Student: The target is an HPt (histidine-containing phosphotransfer) domain-containing protein from Marinomonas: MQDFDIVDYGNRLGNNKMLMTLVAKEFLTEGAGLVEQIMAQAAADDWNAVARTAHRIKGASAEVSGLAMSATAQQLEVVLEKQDIDAAKQVLEQLQKDYVALASALSNSAF

The starting binder is an antibody Fv: VH: QVQLVESGGGVVQPGGSLRLSCAASGFIFSLYEMHWVRQVPGKGLEWVAIITGRIGEPYYADSVQGRFTISRDNSKKTLFLRMNSLRAEDTAVYYCAKSLYHHAYFDYWGQGTLVTVSS VL: DIQMTQSPSTLSASVGDRVTITCRASQGIDDQLAWYQQKPGKAPKLLIYKADTLASGVPSRFSGSGSGTEFTLTITSLQPEDFATYYCQQDYDPLTFGQGTKVEIK

Backbone model:
């Protein structure tokens, strides 16, 4: 699964350079906050909140064509629906890695 | 039915400040980038600023950068433009505009509000 | 900024005429061009986006064409309600309008 699909991203935003730059910048700010939030929720054992934040992360990462991160966020929703907390903790570790990779790819992209 | 209604225009001296508002209805406000576009009476259109829907990332035309601030309140479905250090060339009708989803083509505009900067 | 130059600045025409307005970009903008109609005292109305796609509710007598740097708006049979000013607009980087073309009754 790709970290960032720049072709799909261009198709989503009509290849509008201003919009692609601004939506990527919005994600870099929002995504950092969401990842911090979901980790704090997990540390507090608030798994209902983790599931709601995972749903938001899935949508936000998909909007910037962050396919790996979106898939991992969806996997987190699935394991939490099954109440598998040990799996959820492992998926959260992968989610952090996926964010770092997506953030790097977006920051290094020229639109 | 999409509706955009601007307010806050008026007469102000050079160097003065104004705050424009735009009340939005008929669409999911937080999904759309919102814009301000201005028009000198009897003349052409000039794009002023954009703000993104969720976090509110702004971007400005060079002519207003550093003097104008675009902002939004998604809970009140309201877009704002704070204009500082106004100049005579800022005299225009200011339009609030909604773009097509993730495009910068403006499918709905307000009626506009007139800002006059004169001494 | 990408400069958008329309021609002509003013055009006199009669009802039923075929009207052609051109818009030139100072650099290539692919198909990232929209056309707007504006009547006095009113906000602009979107007619065409992505060079050739008709906006919802716009009559089929309006059409757009072009790519790269040269674009055309055509009205195939001018109607009384079409006397207005027309603007092109690029959204390639970042966003600029042409100076307008006023279509007046002959």
């Amino acid at each position: 699964m790709q970290d960032f699909d720049i072709v799909d991203y261009g198709n989503r935003l009509g290849n509008n350079k201003m919009l692609m730059t601004l939506v990527a910048k919005e994600f870099l700010t929002e995504g950092a906050g969401l990842v911090e939030q979901i980790m704090a929720q997990a540390a507090a054992d608030d798994w209902n909140a983790v599931a709601r934040t995972a749903h938001r992360i899935k949508g936000a990462s998909a909007e910037v064509s962050g396919l790996a991160m979106s898939a991992t966020a969806q996997q987190l929703e699935v394991v939490l629906e099954k109440q598998d907390i040990d799996a959820a903790k492992q998926v959260l570790e992968q989610l952090q890695k996926d964010y770092v990779a997506l953030a790097s790819a977006l920051s290094n992209s020229a639109f | 039915q999409v509706q955009l209604v601007e307010s806050g225009g008026g007469v102000v001296q050079p160097g003065g400040s104004l705050r424009l508002s735009c009340a939005a209805s008929g669409f999911i406000f937080s999904l759309y980038e919102m814009h301000w576009v201005r028009q000198v009476p009897g003349k052409g259109l000039e794009w002023v600023a954009i703000i993104t829907g969720r976090i509110g990332e702004p971007y400005y035309a060079d002519s207003v950068q550093g003097r104008f601030t675009i902002s939004r309140d998604n809970s009140k479905k309201t877009l704002f433009l704070r204009m500082n250090s106004l100049r005579a060339e800022d005299t225009a009708v200011y339009y609030c505009a909604k773009s097509l989803y993730h495009h910068a083509y403006f499918d709905y505009w307000g009626q506009g509000t007139l800002v006059t900067v004169s001494s | 900024d990408i400069q958008m130059t329309q021609s002509p600045s003013t055009l006199s025409a009669s009802v039923g005429d075929r009207v052609t307005i051109t818009c030139r970009a100072s650099q290539g903008i692919d198909d990232q061009l929209a056309w707007y109609q504006q009547k006095p005292g009113k906000a602009p109305k979107l007619l065409i986006y992505k060079a050739d796609t008709l906006a919802s509710g716009v009559p089929s007598r309006f059409s757009g064409s072009g790519s790269g740097t040269e674009f055309t708006l055509t009205i195939t049979s001018l109607q009384p309600e079409d006397f207005a000013t027309y603007y092109c607009q690029q959204d390639y980087d970042p966003l600029t309008f042409g100076q307008g073309t006023k279509v007046e009754i002959k």

How does it sit?

Tutor: All structures and outcomes here are computed, and none is confirmed by experiment. Numbering is sequential along each chain; residues marked VH or VL are the binder's, and all others the target's.

VH Trp47, VH Ile50 and VH Tyr59 gather around the nonpolar patch of Met18 and Leu22. CDR-H2 meets Lys25 and an acidic cluster of Glu26, Glu30 and Glu63. CDR-H3 touches Leu13, while CDR-L3 lies along Asn16, Lys17 and Met18.

Student: VH Arg54 forms salt bridges with all three glutamates. True or false: glycine in its place changes predicted binding very little.

Tutor: False; predicted binding deteriorates. Glycine keeps only a backbone hydrogen bond to Glu26, so the acidic cluster probably misses the positive charge. The start remains the running best.

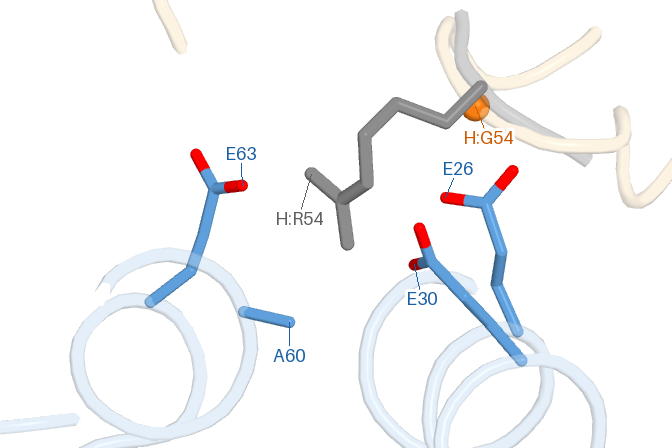
Glycine in place of VH Arg54 near Glu26, Glu30 and Glu63, with the old side chain gray, the replacement orange and target residues blue. Throughout, dashed lines are the polar contacts of just the one model drawn; some don't hold up in repeat predictions, and the text doesn't count them.

Student: VH Ile50 touches Met18 and Leu22, and VL Tyr92 touches Lys17. Do asparagine and isoleucine in their respective places make a better or worse binder?

Tutor: A far worse one, by prediction. This variant cannot be placed reliably, so its contacts offer no explanation. Polar asparagine may suit the nonpolar patch poorly.

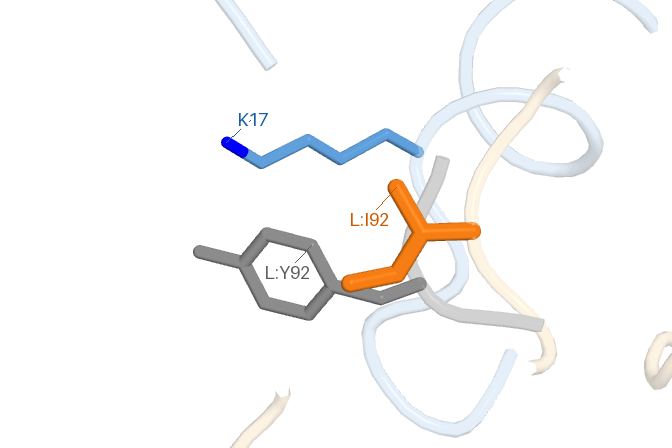
Isoleucine in place of VL Tyr92 near Lys17, overlaid on the earlier design's pose.

Student: VL Pro94 rests against Met18. Does binding rise with threonine in its place?

Tutor: Yes, predicted binding rises, making this the running best. Threonine still touches Met18 and adds a backbone hydrogen bond to Asn16, plausibly because it has the amide hydrogen that proline lacks. VL Asp91 loses its side-chain bond to Asn16.

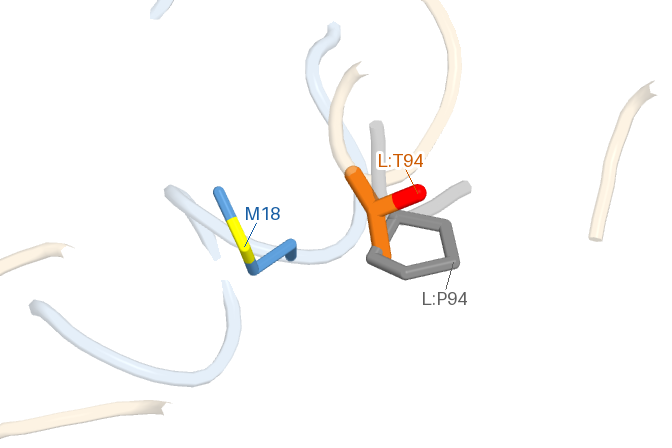
Threonine in place of VL Pro94, beside Met18.

Student: VL Asp93 touches Lys17 and hydrogen-bonds to the Met18 backbone. Does phenylalanine there, with serine in place of VL Thr94, weaken or strengthen the grip?

Tutor: It weakens the modelled grip. Phenylalanine keeps only the Lys17 contact, and serine scarcely reaches Asn16 or Met18. Either lost hydrogen bond could matter.

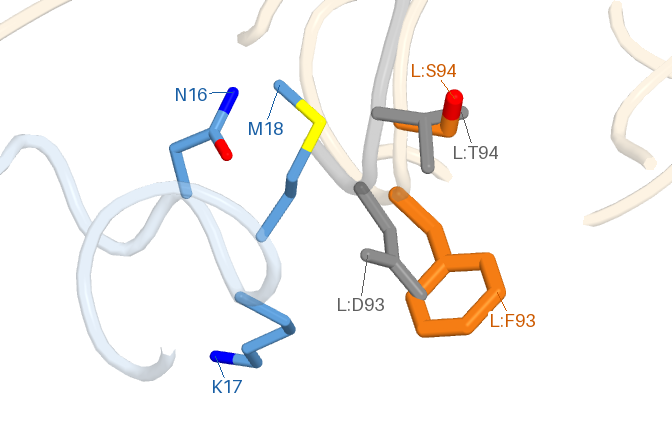
Phenylalanine and serine in place of VL Asp93 and VL Thr94, near Asn16, Lys17 and Met18.

Student: VH Ile55 touches Glu26, Thr29 and Glu30, and the VL Asp91 backbone bonds to Asn16. True or false: valine and glycine, respectively, change binding very little.

Tutor: False; predicted binding improves, and both join the running best. Valine loses Thr29, while glycine keeps the Asn16 bond. VH Tyr101 gains a hydrogen bond to Glu63, and VH Glu57 one to Thr29, though VH His102 loses its bonds to Arg12 and Gly14. The loops may settle better, but neither replacement earns separate credit.

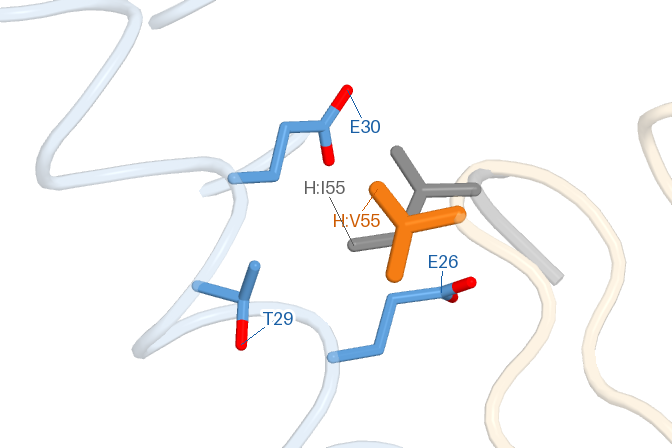
Valine in place of VH Ile55, near Glu26, Thr29 and Glu30.

Student: VH Gly53 grazes Glu26, and VH Tyr59 lies against Met18 and Leu22. Do aspartate and glutamine, respectively, make a better or worse binder?

Tutor: A far worse predicted binder. Glutamine keeps both contacts, but aspartate puts negative charge beside Glu26, and VH Arg54 loses its backbone bond there. Repulsion probably contributes.

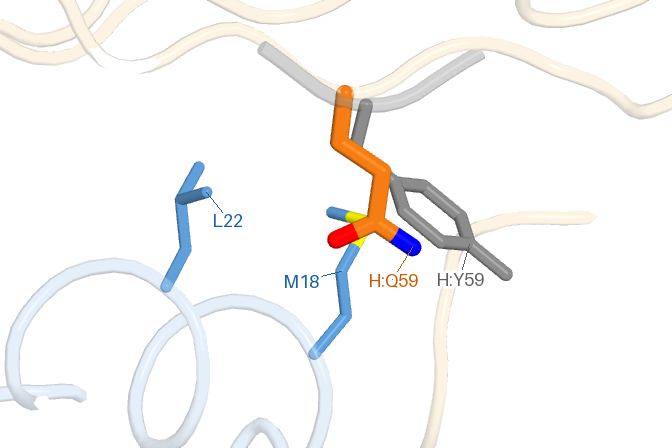
Glutamine in place of VH Tyr59, beside Met18 and Leu22.

Student: VH Val55 touches Glu26 and Glu30, and VH His102 touches Leu13. Does binding rise with glutamine and asparagine in their respective places?

Tutor: No, it is predicted to fall. Glutamine preserves valine's contacts, but asparagine only skims Leu13, and the bonds to Thr29 and Glu63 disappear. A looser CDR-H3 fit may be partly responsible.

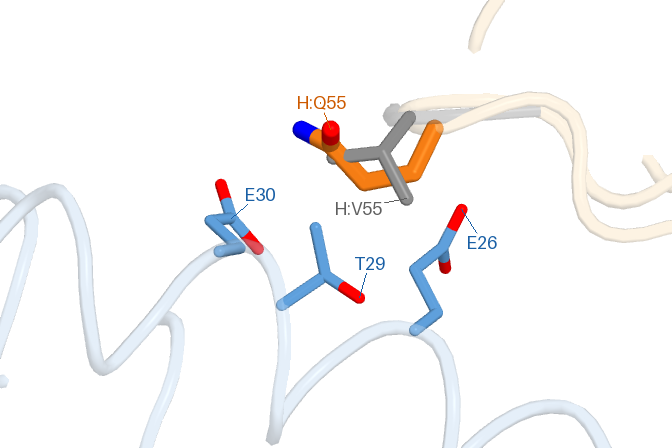
Glutamine in place of VH Val55, near Glu26, Thr29 and Glu30.

Student: VH Glu57 forms a salt bridge with Lys25, touches Glu26 and bonds to Thr29. VL Tyr92 meets Lys17 through both packing and a backbone bond. Do arginine and isoleucine, respectively, weaken or strengthen the grip?

Tutor: They greatly weaken the predicted grip. Arginine reaches Leu22 and the Lys25 backbone but loses the salt bridge and Glu26 contact. Isoleucine keeps only the backbone bond, and VL Thr94 loses Asn16 and Met18. Positive charge beside Lys25 and a disturbed CDR-L3 are both plausible causes.

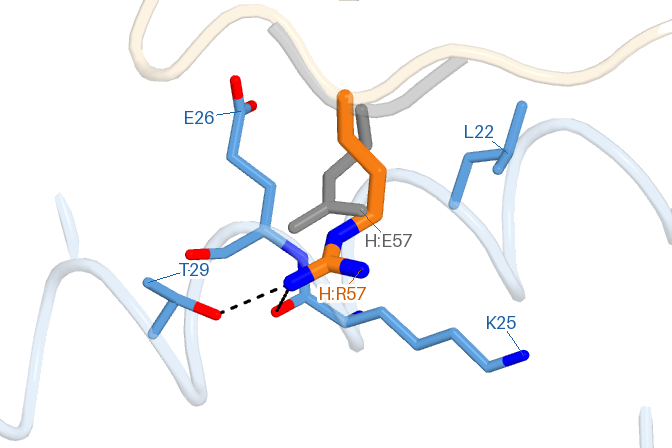
Arginine in place of VH Glu57, near Leu22, Lys25, Glu26 and Thr29.

Student: VL Gly91 and VL Thr94 both make backbone bonds to Asn16. True or false: restoring aspartate and proline, respectively, changes binding very little.

Tutor: False; computed binding deteriorates. Aspartate adds a side-chain bond to Asn16, but proline forfeits its position's backbone bond, which again appears valuable.

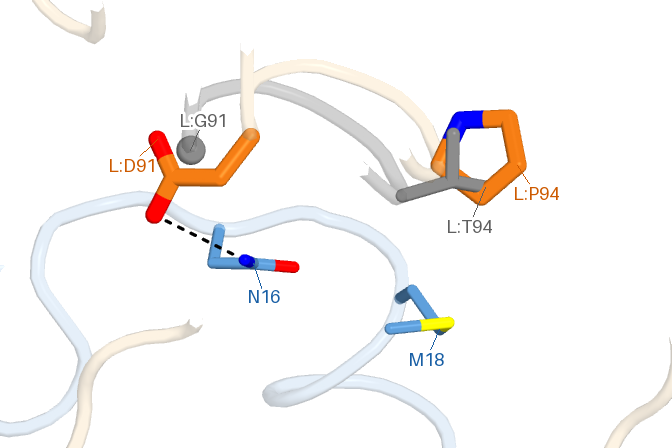
Aspartate and proline in place of VL Gly91 and VL Thr94, near Asn16 and Met18.

Student: Does isoleucine in place of VH Glu57, the partner of Lys25, make a better or worse binder?

Tutor: A better one, by prediction, and the new running best. Isoleucine lies against Lys25 and Glu26 without the salt bridge or Thr29 bond. It probably suits their hydrocarbon stems while removing negative charge near Glu26.

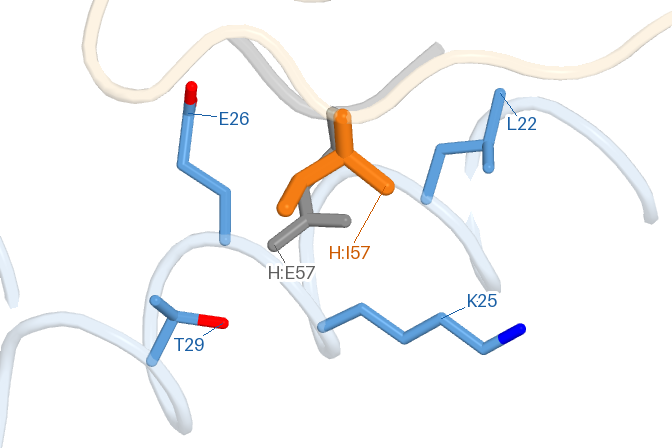
Isoleucine in place of VH Glu57, near Lys25, Glu26 and Thr29.

Student: VL Tyr92 still rests against Lys17. Does binding rise with phenylalanine in its place?

Tutor: No, predicted binding stays flat, so tyrosine remains. The backbone bond to Lys17 survives while the packing goes, suggesting that neither this packing nor the hydroxyl adds much.

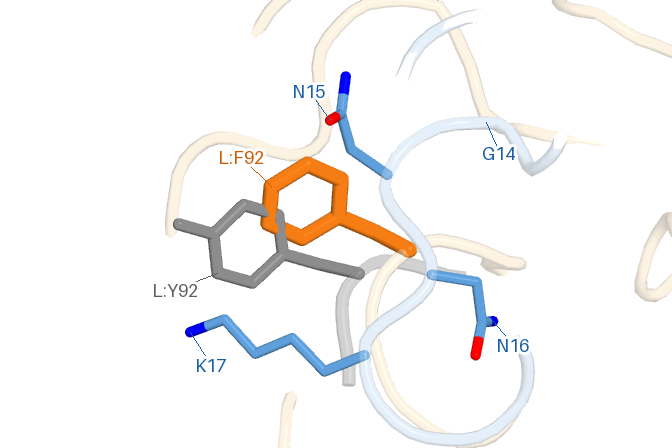
Phenylalanine in place of VL Tyr92, near Asn16 and Lys17.

Student: Take tyrosine in place of VH Arg54, which bridges the acidic cluster, and lysine in place of VL Tyr92, beside Lys17. Is the grip weaker or stronger?

Tutor: Weaker, as modelled. Both positions keep only their backbone bonds. The lost salt bridges probably hurt, as with glycine, and the new lysine may also repel Lys17.

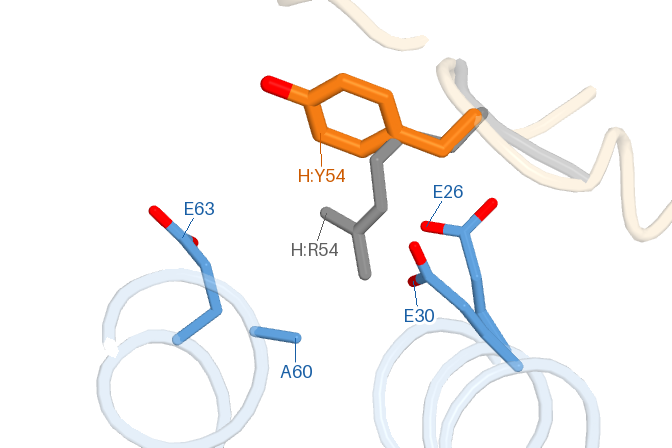
Tyrosine in place of VH Arg54, near Glu26, Glu30 and Glu63.

Student: VH Thr52 touches Leu22 and hydrogen-bonds to Glu26. True or false: asparagine in its place changes binding very little.

Tutor: False; predicted binding deteriorates sharply. Asparagine bonds to the Leu22 backbone and merely touches Glu26. Threonine seems to fit both neighbours, offering a methyl to the leucine and a hydroxyl to the glutamate.

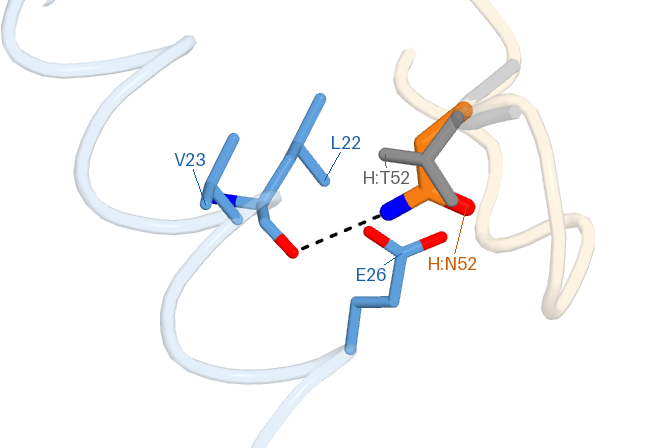
Asparagine in place of VH Thr52, near Leu22, Val23 and Glu26.

Student: What about glutamine in place of that threonine, with leucine in place of VH Gly56, which grazes Glu26: a better or worse binder?

Tutor: Far worse, by prediction. Glutamine contacts Leu22 but also misses the Glu26 bond, and leucine finds no lasting contact. VH Arg54 and VH Val55 lose their backbone bonds to Glu26, suggesting that added bulk displaces the loop.

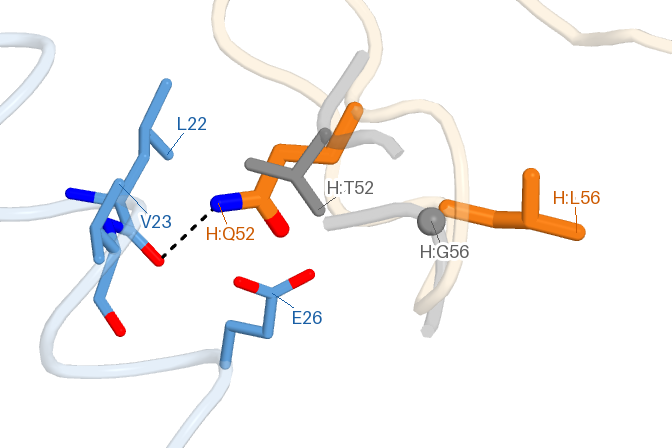
Glutamine and leucine in place of VH Thr52 and VH Gly56, near Leu22 and Glu26.

Student: VH Ile57 lies against Lys25 and Glu26. Does binding rise with aspartate in its place?

Tutor: No, predicted binding falls steeply. Only the Lys25 contact remains. Aspartate restores negative charge near Glu26, apparently without glutamate's reach for a compensating salt bridge.

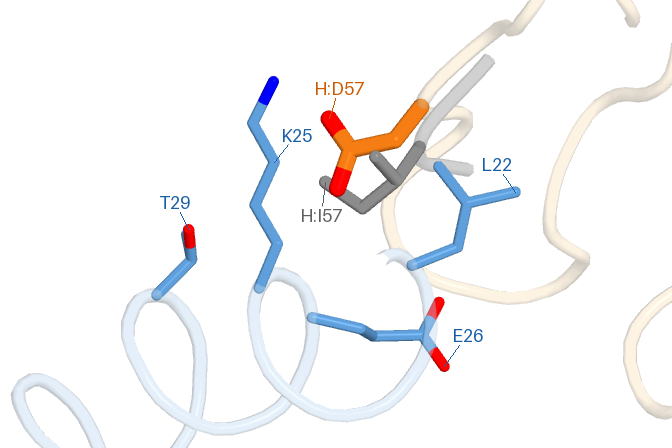
Aspartate in place of VH Ile57, near Lys25 and Glu26.

Student: VH His102 touches Leu13, and VL Thr94 holds Asn16 and Met18. Do tyrosine and glutamate, respectively, weaken or strengthen the grip?

Tutor: They weaken the computed grip. Tyrosine keeps Leu13, but glutamate loses the Asn16 bond and hardly reaches Met18. That is the likelier cost, although VL Asp93 gains bonds to both.

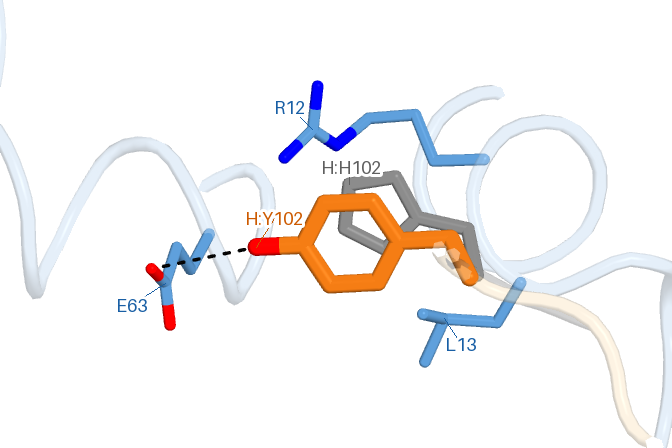
Tyrosine in place of VH His102, near Arg12, Leu13 and Glu63.

Student: VH Leu31 has no stable target contact, and VH His103 brushes Gly14 and Leu19. True or false: aspartate and lysine, respectively, change binding very little.

Tutor: False; predicted binding improves, and both join the running best. Lysine hydrogen-bonds to the Arg12 backbone, while aspartate makes no lasting contact. The new bond may explain the gain, though neither replacement is tested alone.

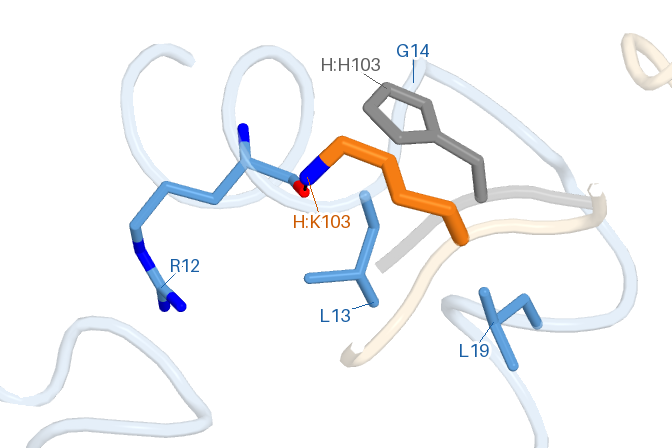
Lysine in place of VH His103, near Arg12, Gly14 and Leu19.

Student: Which design is best overall?

Tutor: That last variant: VH: QVQLVESGGGVVQPGGSLRLSCAASGFIFSDYEMHWVRQVPGKGLEWVAIITGRVGIPYYADSVQGRFTISRDNSKKTLFLRMNSLRAEDTAVYYCAKSLYHKAYFDYWGQGTLVTVSS VL: DIQMTQSPSTLSASVGDRVTITCRASQGIDDQLAWYQQKPGKAPKLLIYKADTLASGVPSRFSGSGSGTEFTLTITSLQPEDFATYYCQQGYDTLTFGQGTKVEIK

It carries VH Asp31, VH Val55, VH Ile57, VH Lys103, VL Gly91 and VL Thr94. It is predicted to bind far better than the start, with a confidently modelled interface.

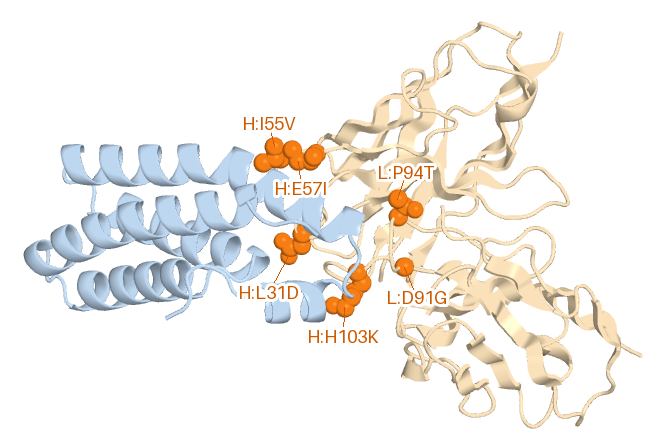
The final complex, with the target pale blue, the binder pale orange and side chains differing from the start as orange spheres.

Student: What does this target want from a binder?

Tutor: The predictions favor a CDR-H2 fitted around Glu26: compact, hydrogen-bonding VH Thr52, positive VH Arg54, and branched, nonpolar VH Val55 and VH Ile57. They favor VL Thr94 for reaching both Asn16 and Met18. The best design also keeps nonpolar VH Ile50 and aromatic VH Tyr59 over Met18 and Leu22, with VH His102 against Leu13 and VH Lys103 reaching the Arg12 backbone. Evidence for those four, and for the valine, comes only from paired replacements.

The predictions disfavor amide side chains in place of VH Thr52, losing the charge of VH Arg54, acidic residues beside Glu26, and replacements that cost VL Thr94 its backbone bond to Asn16.